# A nanobody against a Salinicoccus roseus minor capsid protein

The target is a minor capsid protein from Salinicoccus roseus, or possibly one domain of it. The binding site is a largely polar surface formed by a helix near the N-terminus, the loop that follows it and a nearby acidic loop. All structures and binding outcomes here are computational predictions, and none comes from an assay.

Target sequence: MFVESLVNHINANTDLNVSMNIRTEDSVLLRIAPSSPDPFNMDMQHSKNFSFQILTKHSNQFLAYSWIEQISQLLHGLSYSDIQDDDYNLIVLEETTSPNFVETNSSNQHIYTAIYNAEIIRK

Starting nanobody, a VHH of 121 residues: QVQLVESGGGLVQAGGSLRLSCAASGFTFSDYKMHWYRQAPGKEREWVAAISDDGDITHYADSVKGRFTISRDNAKNTVYLQMNSLKPEDTAVYYCNVREFRGGRLVGDYWGQGTQVTVSA

Residues are numbered sequentially along each chain, without an antibody numbering scheme.

In the starting model, the binder's K33 in CDR1 hydrogen bonds to the target backbone where the helix ends, and H35 rests against target A12. CDR2 brings I57 to target N17 and R23, and H59 to target N11. CDR3 brings R99 to target A12, and F101 to target N13, T14 and D15. The framework joins in through W47, Y60 and K65, near target N8, Q84 and E4.

Each variant is compared with the parent, meaning the best design up to that point. Mutations are always in the binder.

## CDR2 and CDR3 around the helix

Computed against the parent, D56Q is about flat for binding. The CDR2 aspartate has no stable target contact, and glutamine only grazes the target's R23 and E25. Such light contact appears to add little, and the parent keeps D56.

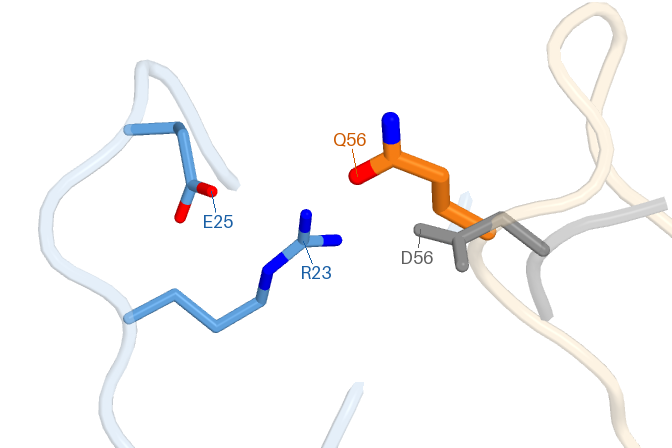
D56Q near target R23 and E25, with the old side chain in gray, the new one in orange and target residues in blue. Each close-up shows one of several predicted models, with close polar atoms joined by dashes; only those that persist from model to model count as bonds in the text.

The F101V variant is predicted to bind far more weakly than the parent. In CDR3, phenylalanine lies across the target's N13, T14 and D15, whereas with valine the model cannot place the nanobody reliably. A broad ring can cover backbone and side chains together, and a short, branched residue probably lacks the reach. F101 stays.

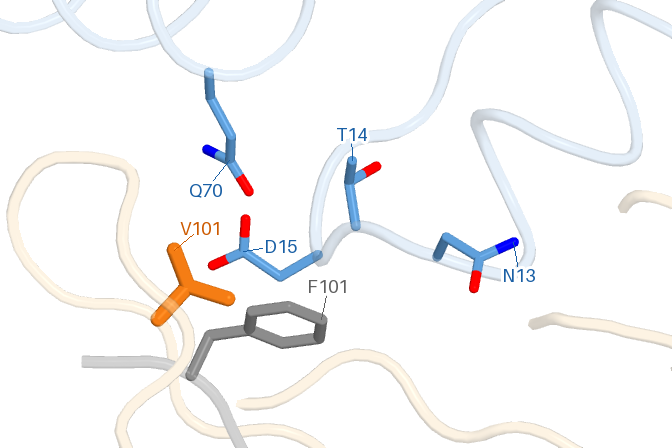
F101V with target N13, T14, D15 and Q70.

According to the model, R99N decreases binding. The CDR3 arginine hydrogen bonds to the backbone of target A12, which asparagine only brushes. The last turn of a helix exposes carbonyl oxygens that suit a long, positively charged donor, so the loss of reach or charge may be the cost. The mutation is dropped.

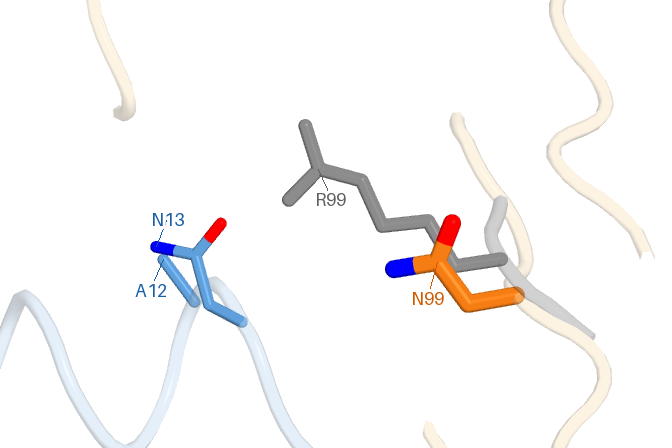
R99N beside target A12 and N13.

H59M makes predicted binding about the same. The CDR2 histidine both hydrogen bonds to target N11 and lies against it, and methionine keeps only the packing. Either that hydrogen bond is worth little here or the flexible methionine fits well enough to make up for it. The parent keeps H59.

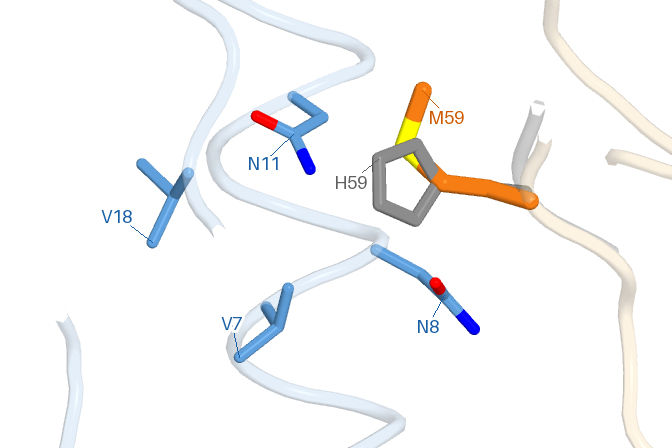
H59M with target V7, N8, N11 and V18.

Next to the parent, the D53Y variant is expected to bind far worse. The CDR2 aspartate makes no lasting contact with the target, yet tyrosine leaves the complex without a dependable binding mode. The contacts do not explain this, although a bulky ring might disturb the shape of the loop. D53 is retained.

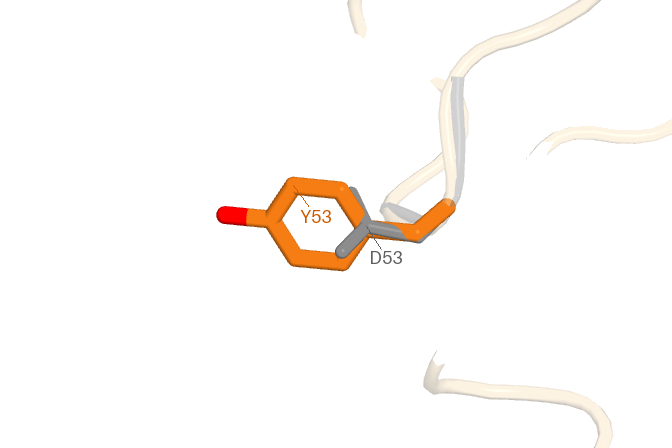
D53Y laid onto the parent's pose, with no target residue close enough to draw.

In the computed comparison, R99K is strongly positive for binding. Arginine's hydrogen bond to the backbone of target A12 gives way to a faint contact from lysine, so the contacts do not account for the gain. Given the asparagine result, one reading is that positive charge helps near the helix end and that the slimmer lysine supplies it more comfortably. This variant becomes the parent.

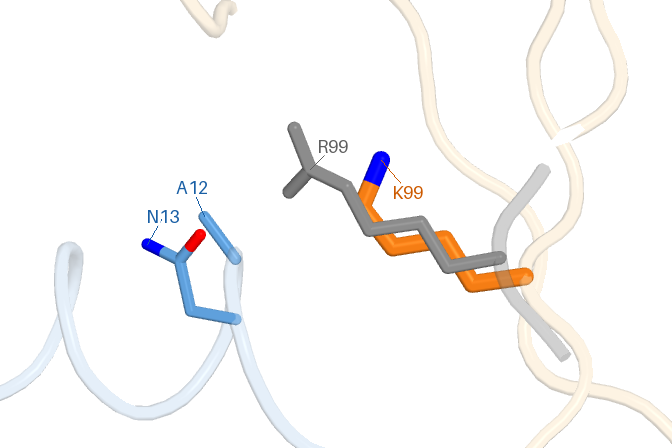
R99K beside target A12 and N13.

## The stretch from N11 to N17

The variant combining K33R, S52T and H59F is predicted to bind much more weakly than the parent. Arginine keeps lysine's hydrogen bonds to the backbone of target N11, T14 and L16, still lies against D15, and adds a hydrogen bond to N17. In CDR2, threonine at 52 skims target N17 just as serine does. Phenylalanine at 59 meets target N11 without histidine's hydrogen bond, and the binder's I57 loses contact with target R23.

All three residues are larger than those they replace, so crowding is plausible, but none can be singled out. The set is dropped, and it shows that an added hydrogen bond is no guarantee of a better design.

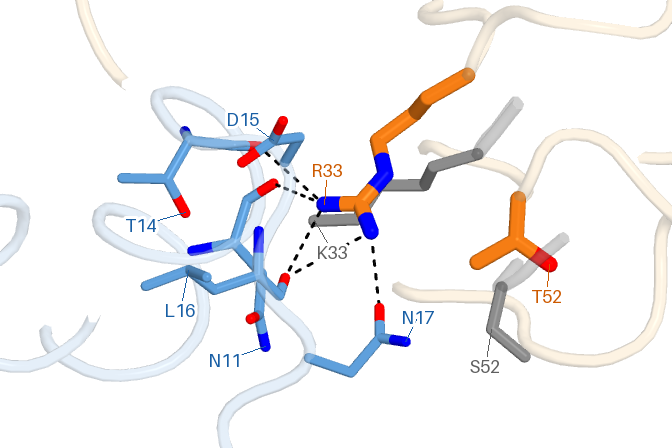
K33R and S52T with target N11, T14, D15, L16 and N17.

The model indicates that I57H increases binding. Isoleucine touches both N17 and R23 of the target, while histidine touches only N17. However, the binder's neighbouring H59 now lies against target N17 and hydrogen bonds to it. The gain may therefore come through the neighbour, with the pair of histidines suiting this polar amide. H57 joins K99 in the parent.

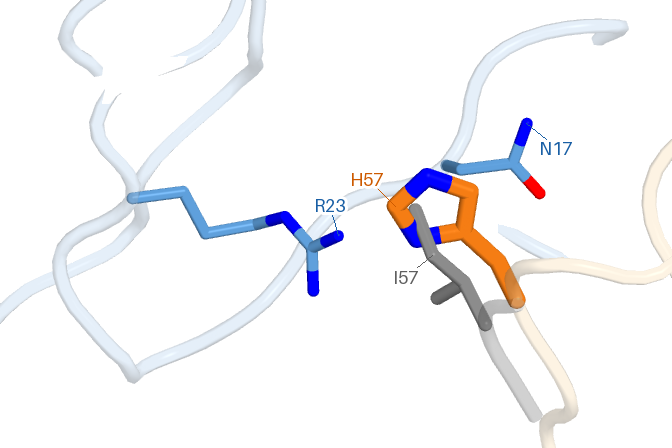
I57H with target N17 and R23.

F101T makes modelled binding far weaker. Phenylalanine's cover of target N13, T14 and D15 is replaced by a hydrogen bond from threonine to D15. Elsewhere, the binder's Y37 gains a hydrogen bond to the backbone of target A12, and K99 settles against target N13. These additions evidently do not repay the lost ring. Threonine and valine are similar in shape, which suggests that this position needs surface area regardless of polarity. F101 stays.

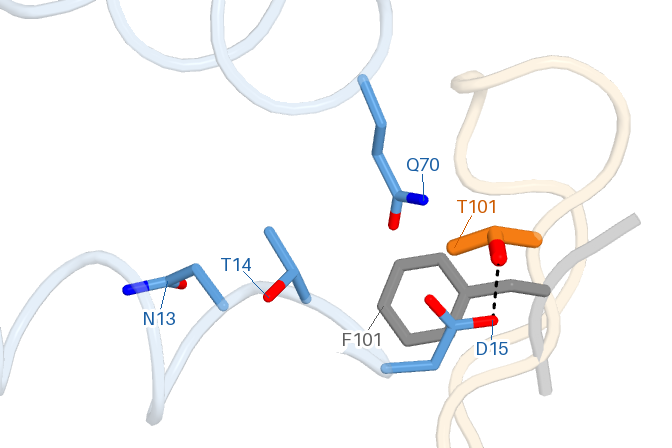
F101T with target N13, T14, D15 and Q70.

Beside the parent, the variant with D31R, D53E and H59N is predicted to bind about equally well. Position 31 in CDR1 has no stable target contact with either residue. Glutamate at 53, one carbon longer than aspartate, reaches target N17 and hydrogen bonds to it. Asparagine at 59 preserves the hydrogen bond and packing with target N11 but gives up histidine's contacts with N17.

Elsewhere in the binder, K33 comes against target N17, K65 forms a salt bridge with target E4, and D62 moves near the like-charged target D86. Gains and losses may cancel, and the parent is unchanged.

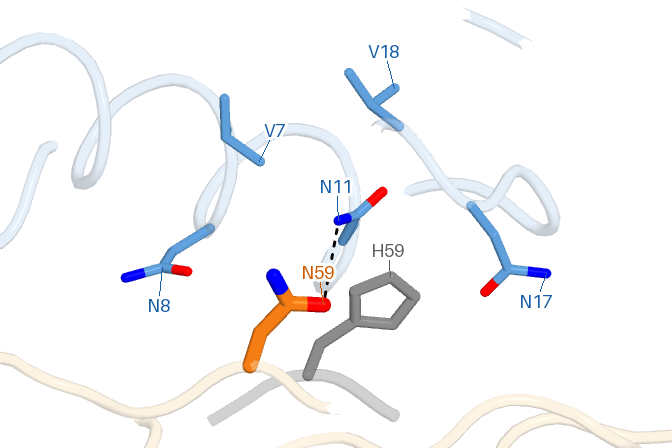
H59N with target V7, N8, N11, N17 and V18.

## CDR1 and the residues facing A12

The computed effect of K33S is strongly negative for binding. Lysine hydrogen bonds to the backbone of target N11, T14 and L16 and lies along D15, while serine yields no trustworthy complex. A long side chain ending in a positive charge is well suited to capping the carbonyls at a helix end, and serine has neither the length nor the charge. K33 looks like an anchor and is kept.

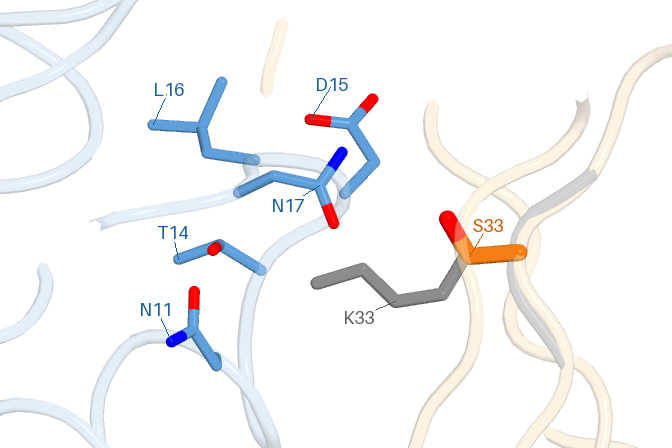
K33S laid onto the parent's pose, with target N11, T14, D15, L16 and N17.

Taken alone, the D31R variant and the parent bind about the same in the prediction. Neither aspartate nor arginine holds a contact with the target, which probably explains why even a charge reversal passes unnoticed. The parent keeps D31.

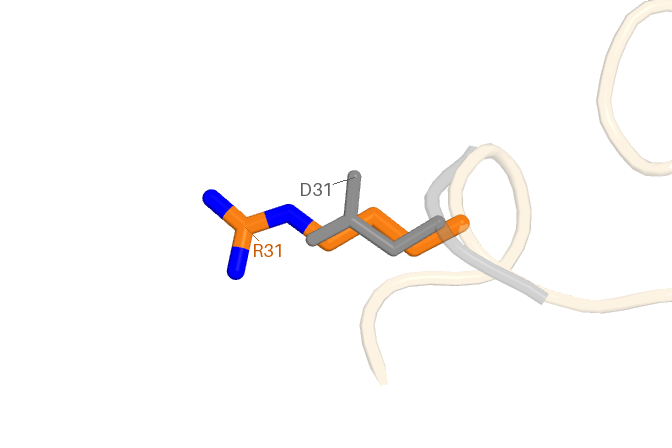
D31R, with no target residue near enough to be shown.

According to the model, K99I sharply decreases binding. Lysine only grazes target A12, yet with isoleucine no reliable binding arrangement emerges. Both uncharged residues tried here fare worse than the basic ones they replace, which supports a role for positive charge. A branched hydrophobic side chain may also fit poorly beside the polar helix end. K99 remains.

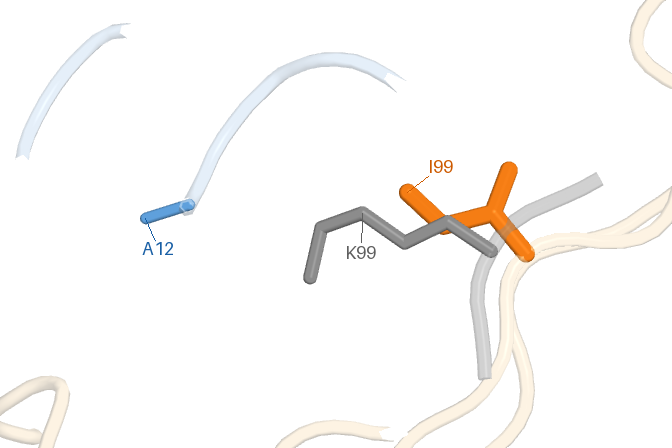
K99I laid onto the parent's pose, beside target A12.

H35D makes predicted binding much weaker. Histidine rests against target A12, and with aspartate the model finds no convincing placement for the nanobody. The mutation removes a ring from a small nonpolar contact and brings negative charge toward the helix-end carbonyls, either of which could be responsible. H35 is retained.

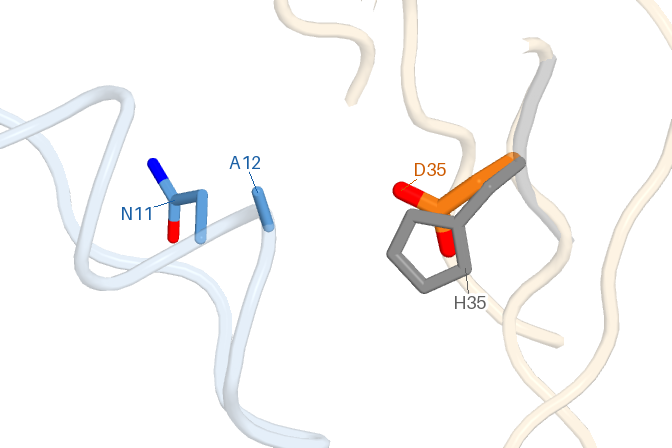
H35D laid onto the parent's pose, with target N11 and A12.

## CDR2 against N11, N17 and R23

Next to the parent, the H59I variant is expected to bind worse. In this parent, histidine hydrogen bonds to and lies against both N11 and N17 of the target. Isoleucine keeps only the packing with N11, and a new hydrogen bond from the binder's H57 to target R23 does not appear to compensate. Methionine is tolerated at 59 in the earlier I57 background, where there is no N17 contact to lose, so the difference could reflect either that context or isoleucine's branched shape. The mutation is dropped.

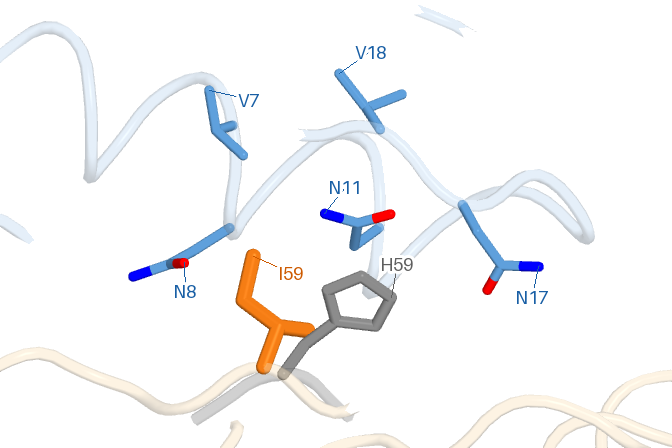
H59I with target V7, N8, N11, N17 and V18.

Computed against the parent, the combination of D53E, H57I and H59N is positive for binding. Glutamate at 53 gains a hydrogen bond to target N17, and the restored isoleucine at 57 spans target N17 and R23. Asparagine at 59 lets go of N17 but keeps its hydrogen bond and packing with target N11. The binder's D56 now forms a salt bridge with target R23, though it also sits near the like-charged E25, and the binder's D62 approaches target D86.

No single mutation can take the credit. D53E and H59N give no net gain in the earlier variant with H57 and the apparently neutral D31R, which suggests that the best residue at 57 depends on its neighbours. With E53 engaging N17, isoleucine may be the better partner because it also reaches R23. All three mutations pass into the parent.

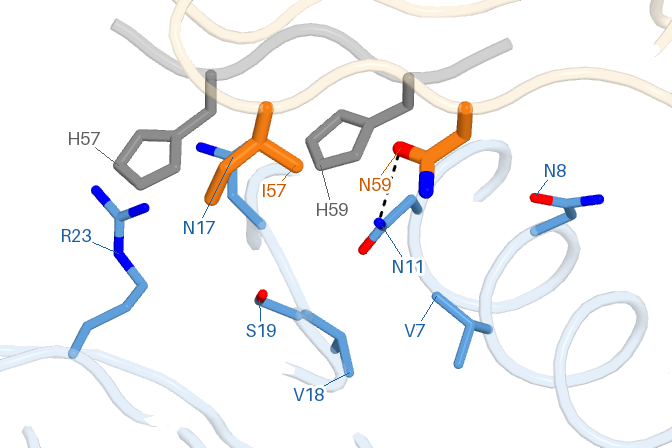
H59N and H57I with target V7, N8, N11, N17, V18, S19 and R23.

The variant carrying E53D, I57T and F101L binds far more weakly than the parent in the model. Aspartate at 53 loses the hydrogen bond to target N17, and threonine at 57 keeps N17 but no longer reaches R23. Leucine at 101 covers target T14 and D15 but misses N13. The salt bridge from the binder's D56 to target R23 also disappears, as do the like-charge approaches of D56 to target E25 and D62 to target D86. Each mutation shrinks a contacting side chain, and their shares of the loss cannot be separated. None is kept.

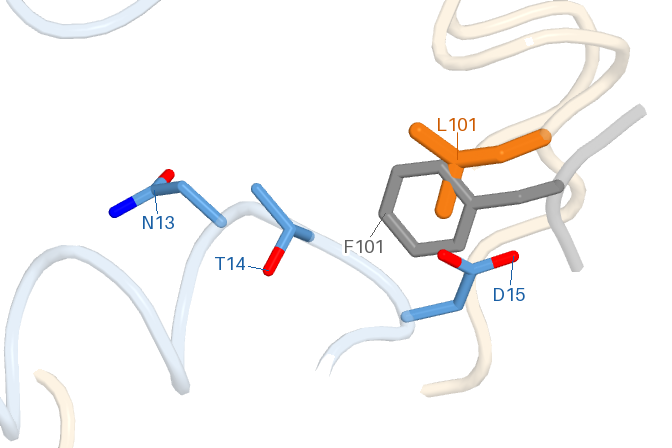
F101L with target N13, T14 and D15.

The model indicates that I57W greatly decreases binding. Isoleucine sits firmly against target N17 and R23, whereas tryptophan makes only glancing contact with N11, N17, V18, S19 and R23. The binder's D56 is no longer close to target E25, but any relief from that repulsion is not enough. The indole is probably too large to seat where isoleucine and histidine both fit. I57 stays.

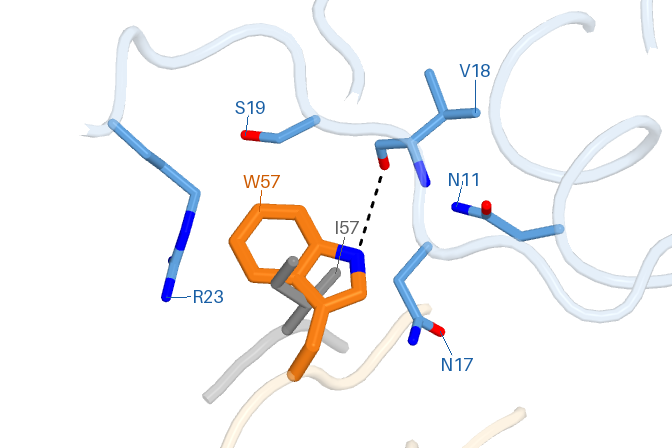
I57W with target N11, N17, V18, S19 and R23.

## The complex as a whole

The best design overall differs from the start by D53E, H59N and R99K, with position 57 back at isoleucine. It is predicted to bind far better than the starting nanobody, and its interface is modelled with confidence.

Final sequence: QVQLVESGGGLVQAGGSLRLSCAASGFTFSDYKMHWYRQAPGKEREWVAAISEDGDITNYADSVKGRFTISRDNAKNTVYLQMNSLKPEDTAVYYCNVKEFRGGRLVGDYWGQGTQVTVSA

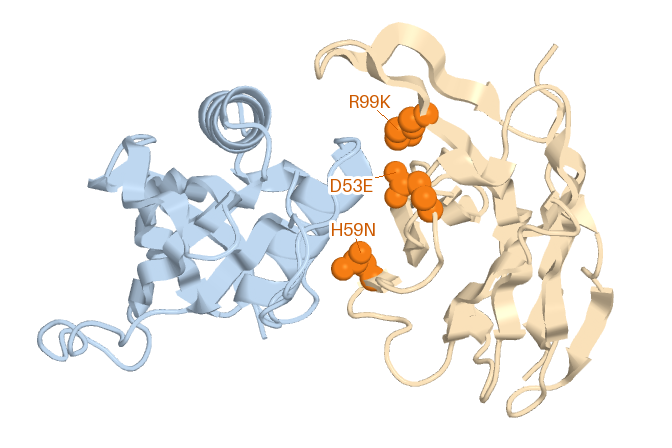
The whole final complex, with the target in pale blue, the binder in pale orange and the side chains that differ from the start as orange spheres.

## What this target wants from a binder

The predictions favor a binder built around the end of the target's helix. They favor lysine at 33 to bond with the backbone of target N11, T14 and L16, histidine at 35 against target A12, and the broad ring of phenylalanine at 101 across target N13, T14 and D15. At 99 they favor a positive charge, with lysine well ahead of arginine despite making little direct contact.

In CDR2, the favored residues are best treated as a set: glutamate at 53 to reach target N17, isoleucine at 57 between target N17 and R23, and asparagine at 59 to hydrogen bond with target N11. In that setting D56 pairs with target R23.

The framework contacts are untested by mutation. W47 meets target N8, A12 and Q84, Y60 meets N8, and K65 pairs with E4. The binder's D62 bonds to the backbone of target D86 but sits close to the negative charges of D85, D86 and D87, so its net value is unknown.

The predictions argue against serine at 33, aspartate at 35, uncharged residues at 99, small branched residues at 101, and bulky aromatics at 53 or 57. Isoleucine at 59 is also disfavored, at least beside H57. Position 31 appears indifferent to charge, and an extra hydrogen bond should not be expected to make up for lost packing.